Editing a nanobody against a Rathayibacter acyl carrier protein

The starting design is a nanobody of 112 residues, modelled against one face of an acyl carrier protein from Rathayibacter.

Target sequence: MMTSATEIFSALVGRAGELLAEKGEAWATEDVPTIHTSLRDLRLDSMEQVELISDLEVQFRVEIDDHRMREARTVGDVCNAIAGETKNSDPVREDF

Starting design: EVQLVESGGGLVQAGGSLRLSCVASGITLINSLNAWYRQPPGNERDWVATIPKDNTYYADSVKGRFTVSRDNAKNTLYLQMNSLEPEDTATYYCWDNSANIWGQGTLVTVSS

Predicted structure:
Amino acid sequence: MMTSATEIFSALVGRAGELLAEKGEAWATEDVPTIHTSLRDLRLDSMEQVELISDLEVQFRVEIDDHRMREARTVGDVCNAIAGETKNSDPVREDF
Amino acid sequence: EVQLVESGGGLVQAGGSLRLSCVASGITLINSLNAWYRQPPGNERDWVATIPKDNTYYADSVKGRFTVSRDNAKNTLYLQMNSLEPEDTATYYCWDNSANIWGQGTLVTVSS
């Protein structure tokens, strides 16, 4: 499977958006995520963040190192970690 | 190149129904999370509904009255609005997460 940086970003934002929607929430227009968005600003609690990461690991068939995950701060950091584990795509490079 | 175009807005009396469409080009909606938002006159843009793969989610103010759906063959997102109230008056926008783009909006005016 060939995995692009755009595909990883879309999956992350899509799953995060679904987790918000499950609790009746959504990002304001100005808060729609970019690769620079802090993971904390996704408005997911810690259990939801674990669920997000787990779901991405299943989707892309990767295991993100726990140490690297603890150091990740932005959406882009997670996308880059996934891209590095797939070895088939470029890192996330820019905003949409 | 990549574009979302809303249509179906207009003037409708309270209690009426209206169906909005959002046609995508340059992207395929089937693999995306899509949402409808609305901006009432003089207010901020508020969330209305989200459709990931098979599930649908709604803001409390529209539950039971609005239905979001997607026709993958037509690459089109829909919002069916029933039992419309004057408070539903707004410009309605569709959003696609994969390209992080918005449509231009379609105005819905609900008169009493």
């Amino acid at each position: 499977m060939m995995t692009s940086a755009t595909e990883i970003f879309s999956a992350l934002v899509g799953r995060a958006g679904e987790l918000l929607a499950e609790k009746g929430e959504a990002w304001a227009t100005e808060d729609v995520p970019t690769i620079h968005t802090s993971l904390r600003d996704l408005r997911l609690d810690s259990m939801e963040q674990v669920e997000l990461i787990s779901d991405l690991e299943v989707q892309f068939r990767v295991e993100i190192d726990d140490h690297r995950m603890r150091e990740a701060r932005t959406v882009g950091d997670v996308c880059n970690a996934i891209a590095g584990e797939t070895k088939n795509s470029d890192p996330v490079r820019e905003d949409f | 190149e990549v574009q979302l175009v809303e249509s179906g807005g207009g003037l409708v009396q309270a209690g009426g129904s209206l169906r909005l469409s959002c046609v995508a080009s340059g992207i395929t909606l089937i693999n995306s999370l899509n949402a409808w938002y609305r901006q009432p006159p003089g207010n901020e843009r508020d969330w209305v509904a989200t459709i990931p793969k098979d599930n649908t989610y709604y803001a409390d103010s529209v539950k039971g009255r609005f239905t979001v759906s997607r026709d993958n063959a037509k690459n089109t997102l829909y919002l069916q609005m029933n039992s419309l109230e004057p408070e539903d008056t707004a410009t309605y926008y569709c959003w696609d997460n994969s390209a992080n783009i918005w449509g231009q909006g379609t105005l819905v005016t609900v008169s009493s």

Residues are numbered sequentially along each chain, not by an antibody scheme. The binder's CDRs lie along a target helix: L33 rests on target G14, G17 and E18, T50 on A21 and P52 on E18, while binder Y57 and N97 hydrogen-bond to target E18 and the backbone of S10, respectively. Framework residues Y37, R45, W47 and W102, together with W95 of CDR3, meet the target loop between G24 and V32. All structures and effects on binding here are computed estimates, not measurements.

Mutant 1. L33Y + K53Y receives the predicted verdict of an impaired binder. L33 in CDR1 fits against the target helix, whereas K53 in CDR2 has no lasting partner. The mutant cannot be placed reliably, so the contacts do not reveal which tyrosine causes trouble. The starting design remains the running best.

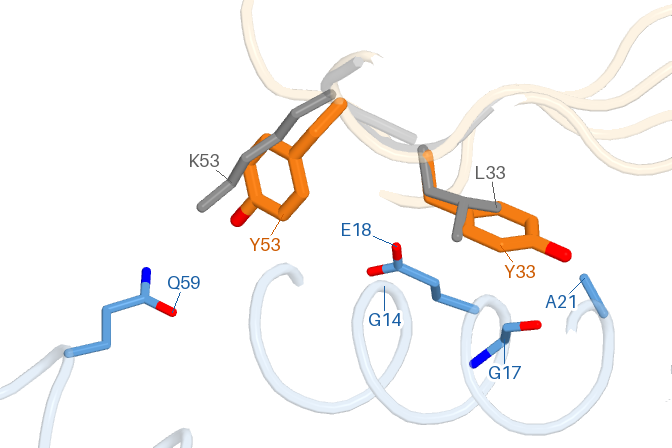
L33Y + K53Y is laid onto the earlier pose near target G14, G17, E18 and Q59, with old side chains gray, new ones orange and target residues blue. Each close-up shows one of several predicted models, with close polar atoms joined by dashes; some don't hold up in repeat predictions, and the text doesn't count them.

Mutant 2. The predicted effect of Y57H + N100Y on binding is negative. Y57 in CDR2 spans target E18, A21 and E22, while N100 in CDR3 only grazes target V32 and P33. Histidine may fit poorly, or tyrosine may not suit the loop, but no dependable pose emerges to settle the matter. Neither edit is kept.

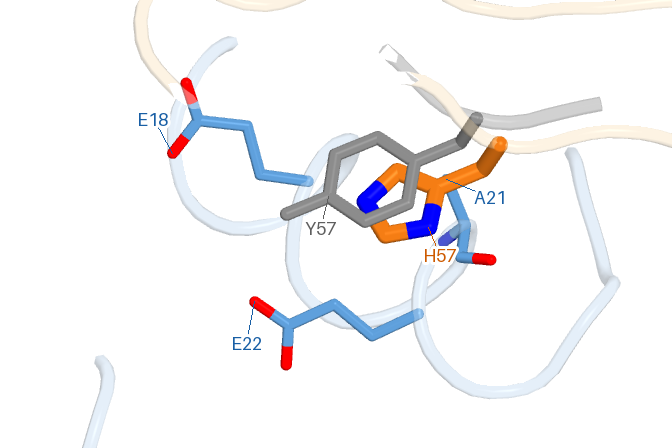
Y57H is shown beside target E18, A21 and E22.

Mutant 3. L33Y + P52Y is predicted to improve binding. Y33 keeps the leucine's contacts with target G14 and G17, though not E18. In CDR2, Y52 covers target G14, R15 and E18, where proline reached only E18. Binder N55 gains a hydrogen bond to target E18, and T50 loosens from A21. Glycines leave a helix surface exposed, which plausibly suits flat aromatic rings. Since L33Y also appears in mutant 1, its value may depend on its partner. The pair becomes the running best.

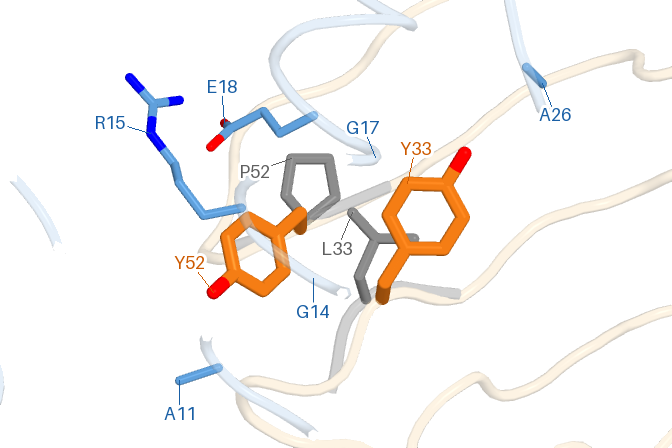
L33Y + P52Y is shown with target G14, R15, G17 and E18.

Mutant 4. Y33R + Y52L is predicted to fall far below the running best. Both rings leave the target's glycine patch, replaced by a flexible charged chain and a smaller branched one. No reliable pose results. Loss of flat packing is a reasonable inference, and both tyrosines stay.

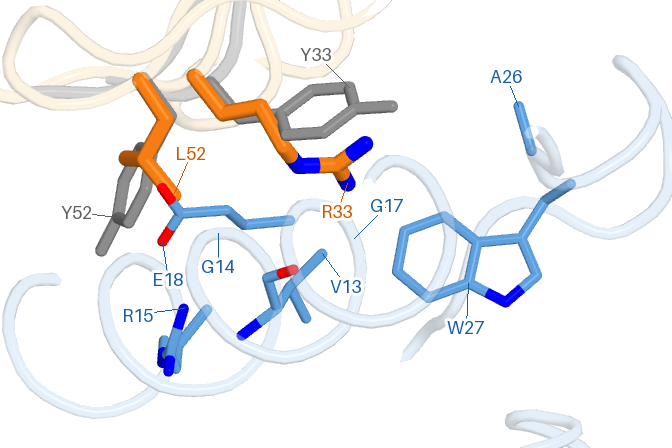
Y33R + Y52L is laid onto the earlier pose near target G14, R15, G17 and E18.

Mutant 5. For T50M + S98T, the computed verdict is an improved binder. In CDR2, T50 only brushes target A21, but the longer methionine lies against both A21 and E18. In CDR3, threonine turns the serine's faint contact with target S10 into packing and a hydrogen bond. Binder E44 also ceases to lie near the like charge of target E30. Any of these changes could contribute, and both edits are carried forward.

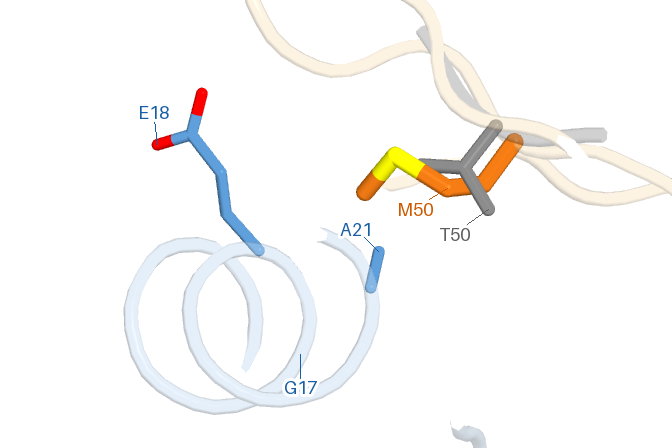
T50M is shown with target G17, E18 and A21.

Mutant 6. The modelled effect of W95M + N97L on binding is strongly negative. In CDR3, W95 rests on target V32, while N97 touches target V13 and hydrogen-bonds to the backbone of S10. The edits remove a broad ring and a polar amide together, and the mutant has no trustworthy pose. Either loss could matter, and the running best stands.

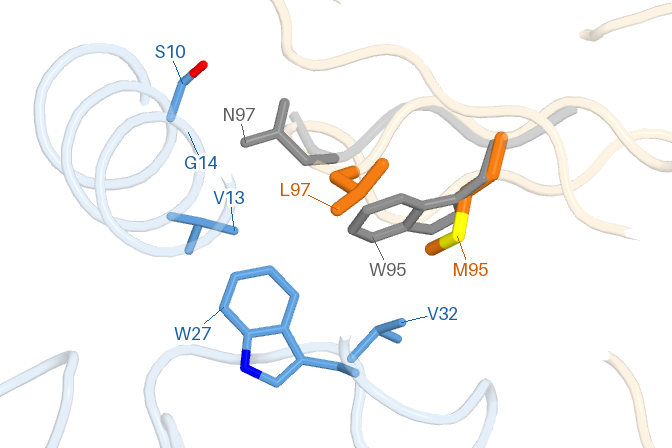
W95M + N97L is laid onto the earlier pose near target S10, V13, W27 and V32.

Mutant 7. N97L + T98A is expected to weaken binding. Leucine packs against target V13 and W27, but its side chain cannot replace the asparagine's hydrogen bond. Alanine lacks the threonine's hydroxyl and scarcely reaches target S10. The added nonpolar contact apparently fails to pay for two lost hydrogen bonds, and the pair is dropped.

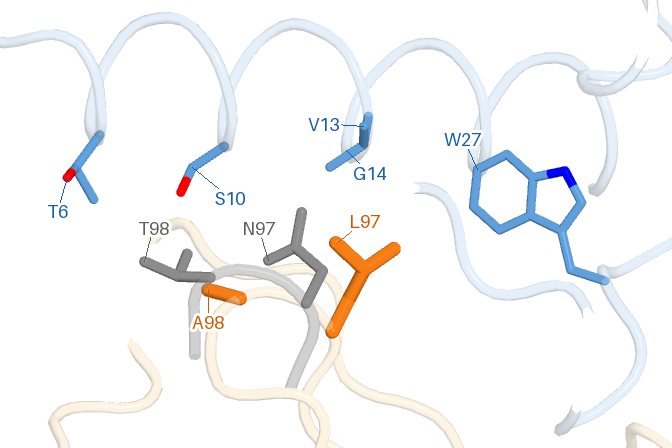
N97L + T98A is shown with target S10, V13 and W27.

Mutant 8. Prediction places Y57G + N100F above the running best. Glycine gives up the tyrosine's hydrogen bond to target E18 and nearly all its packing. Phenylalanine settles on target V32 and T34, which asparagine only skims. Elsewhere, binder Y33 now reaches target V13 and W27, N55 packs on target E18, and N97 trades the target's S10 backbone for that of P33. Removing a bulky residue may let the binder reseat while the new ring covers nonpolar surface, although neither edit is isolated. This is the new running best.

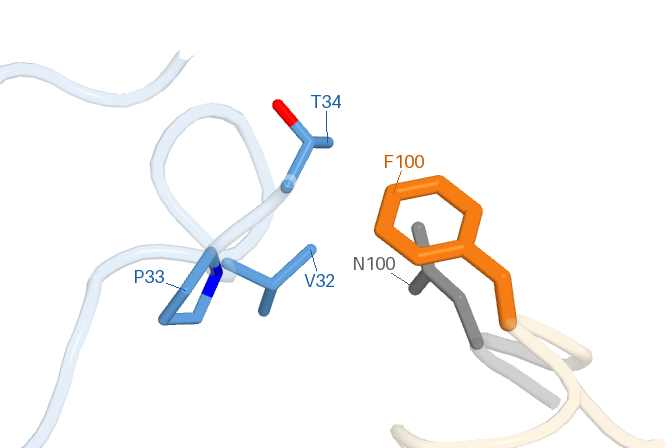
N100F is shown with target V32, P33 and T34.

Mutant 9. G57Y + N97L draws the predicted verdict of a severely impaired binder. The restored tyrosine recovers its contacts with target E18, A21 and E22. However, leucine loses the hydrogen bond to the target's P33 backbone, binder Y33 leaves target V13, and binder W47 leaves target G24. Local gains seem to come at the expense of the wider fit, and neither edit is kept.

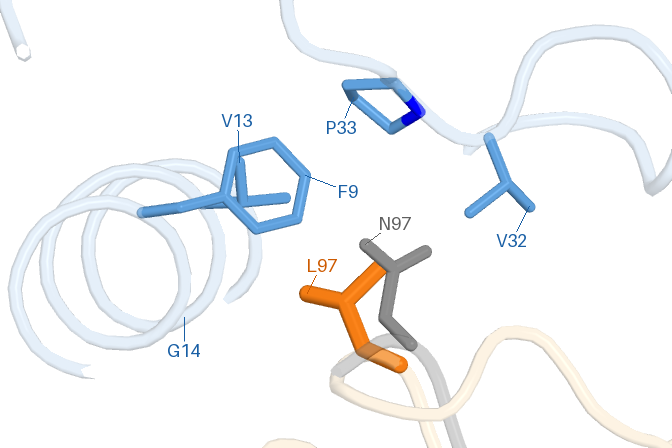
N97L is shown with target V13, V32 and P33.

Mutant 10. The computed effect of G57Y + T98A on binding is strongly negative. Y57 again bonds to target E18, while alanine surrenders the hydrogen bond to target S10. Binder W47 again loses target G24, and N55 no longer packs on target E18. The repeated change at W47 suggests that tyrosine at 57 disturbs its neighbours, though T98A may share the cost. The running best is unchanged.

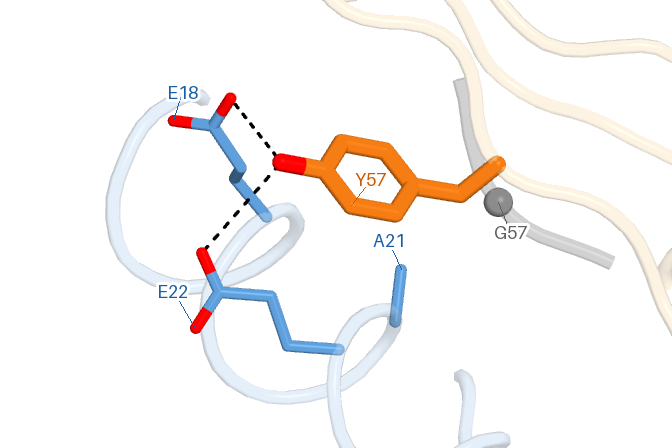
G57Y is shown beside target E18, A21 and E22.

Mutant 11. K53Y + N97L is predicted to weaken binding greatly. K53 just brushes target Q59, and tyrosine finds no consistent partner. L97 touches target S10 and V13 but forfeits the bond to the P33 backbone. Binder Y33 also loses target V13 and W27, and T98 loses its hydrogen bond to target S10. The asparagine may help hold these neighbours in place, and the pair is discarded.

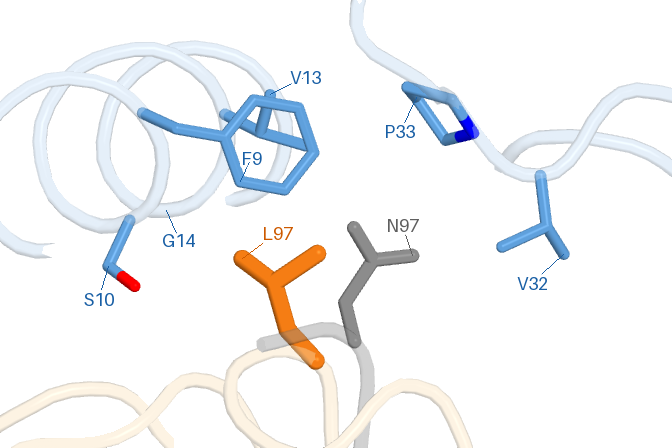
N97L is shown with target S10, V13 and P33.

Mutant 12. Modelling puts Y52G + N97Y far below the running best. Glycine strips away the ring covering target G14, R15 and E18, and tyrosine puts a large ring where a small amide bonds to the target backbone. A gap at one site and crowding at the other are plausible, but the pose is too uncertain to confirm either. Both edits are set aside.

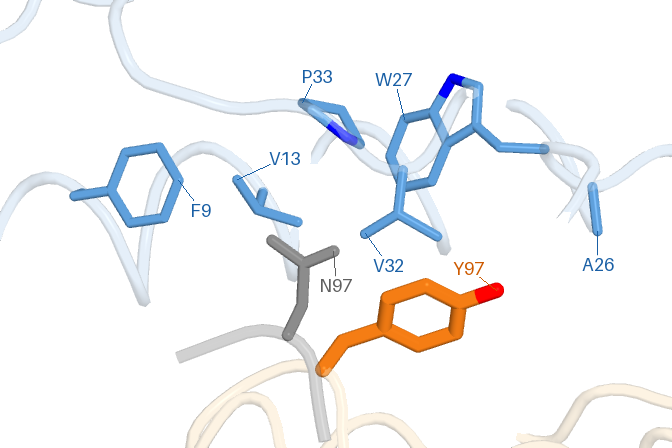
N97Y is shown near target V13, W27, V32 and P33.

Mutant 13. For M50L + Y52T, the predicted verdict is a severely impaired binder. Leucine is shorter and more branched than the methionine that reaches target E18 and A21, and threonine offers a hydroxyl without the tyrosine's ring. CDR2 probably covers less of the helix, although no reliable pose is found. M50 and Y52 stay.

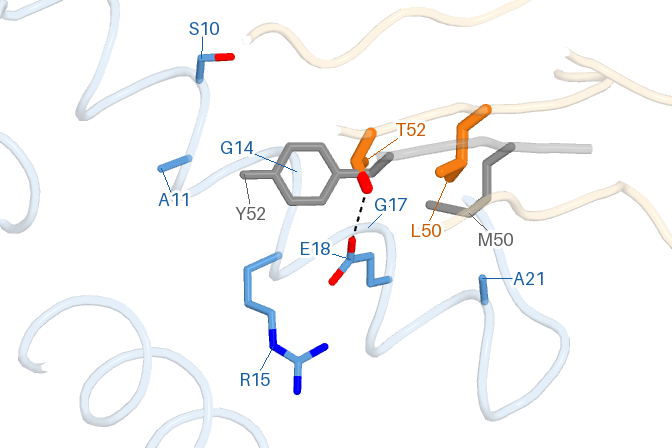
M50L + Y52T is shown with target G14, R15, E18 and A21.

Mutant 14. The expected effect of S32R + Y33R on binding is strongly negative. In CDR1, S32 lightly touches target S10, while Y33 spans target V13, G14, G17 and W27. The mutant has no dependable pose. As mutant 4 also suggests, this uncharged patch may be a poor home for arginine. Neither edit is retained.

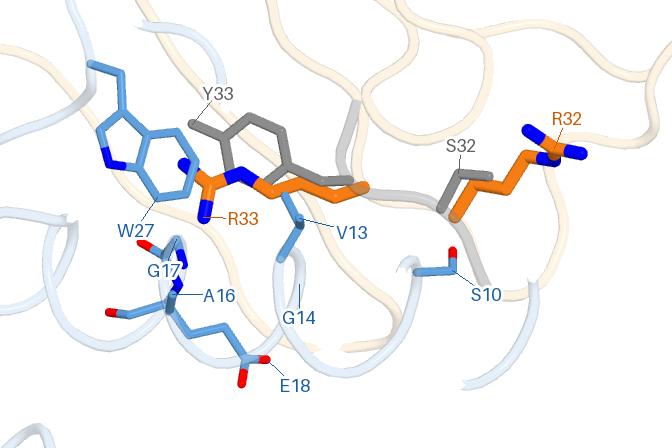
S32R + Y33R is laid onto the earlier pose near target S10, V13, G14, G17 and W27.

Mutant 15. Y33L + T98S is predicted to weaken binding sharply. Both positions return to their starting residues, removing the ring from the target's glycine patch and a methyl group from beside target S10. The complex can no longer be modelled with confidence. At least one of these side chains evidently matters in the present setting, and both are kept as Y33 and T98.

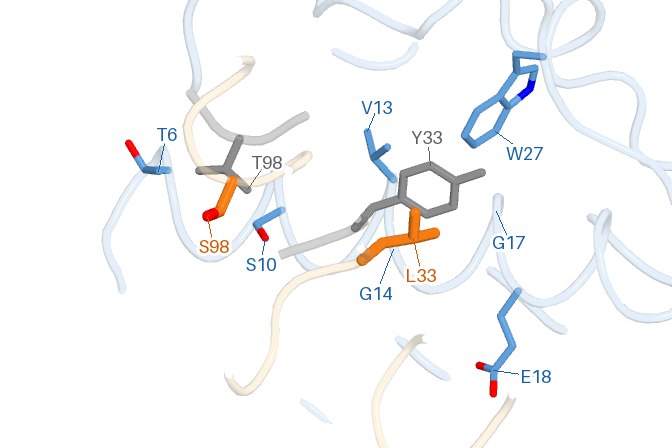
Y33L + T98S is shown with target S10, V13, G14, G17 and W27.

Mutant 16. Y52D + Y58S is computed to lie far below the running best. Aspartate replaces a ring with a short negative side chain near target E18, and serine removes a CDR2 tyrosine that only grazes target G24. Lost packing and charge repulsion are likely causes, but without a reliable pose a structural role for Y58 cannot be excluded. The pair is dropped.

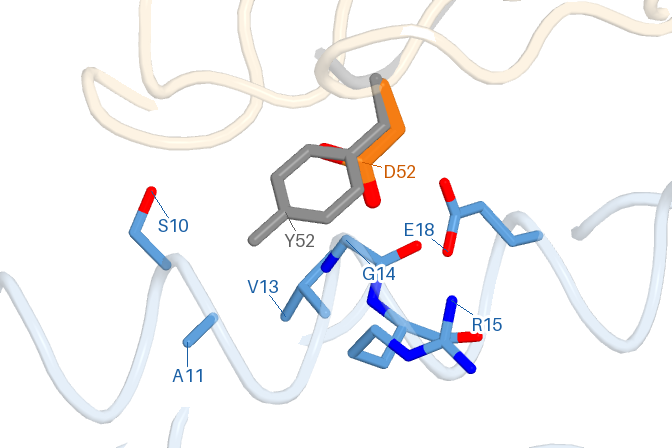
Y52D is laid onto the earlier pose near target G14, R15 and E18.

The best design overall is mutant 8, which carries L33Y + T50M + P52Y + Y57G + S98T + N100F. It is predicted to bind far better than the starting design, and its interface is modelled with confidence.

Final design: EVQLVESGGGLVQAGGSLRLSCVASGITLINSYNAWYRQPPGNERDWVAMIYKDNTGYADSVKGRFTVSRDNAKNTLYLQMNSLEPEDTATYYCWDNTAFIWGQGTLVTVSS

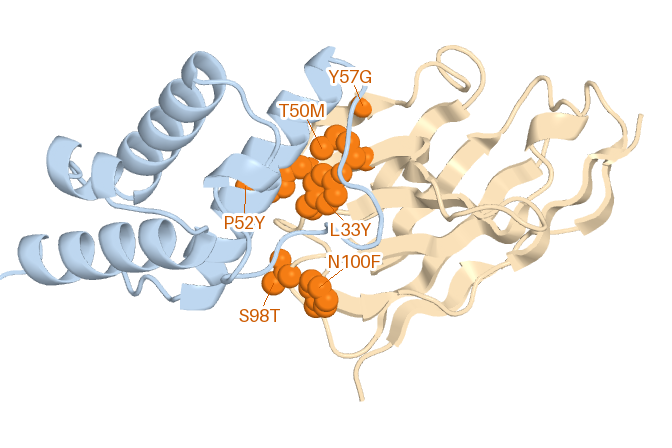
The whole final complex is shown with the target pale blue, the binder pale orange and the side chains that differ from the start as orange spheres.

The predictions favor a binder that covers both the target's helix and the loop that follows. On the helix, they favor aromatic rings at binder 33 and 52 over the exposed glycines, a long nonpolar chain at 50 against target A21, and hydrogen bonds from N55 to target E18 and from T98 and the N31 backbone to target S10. On the loop, they favor W95 and F100 against target V32, and a small amide at 97 that can bond to the backbone. Framework Y37, R45, W47 and W102 also hold this loop, though they are never varied.

Because the edits come in pairs, these preferences are inferences. The predictions argue against arginine at binder 33, smaller or acidic residues at 52, leucine or tyrosine at 97, alanine at 98 and tyrosine at 53. With F100 present, they also favor glycine over tyrosine at 57, even though tyrosine touches more of the target.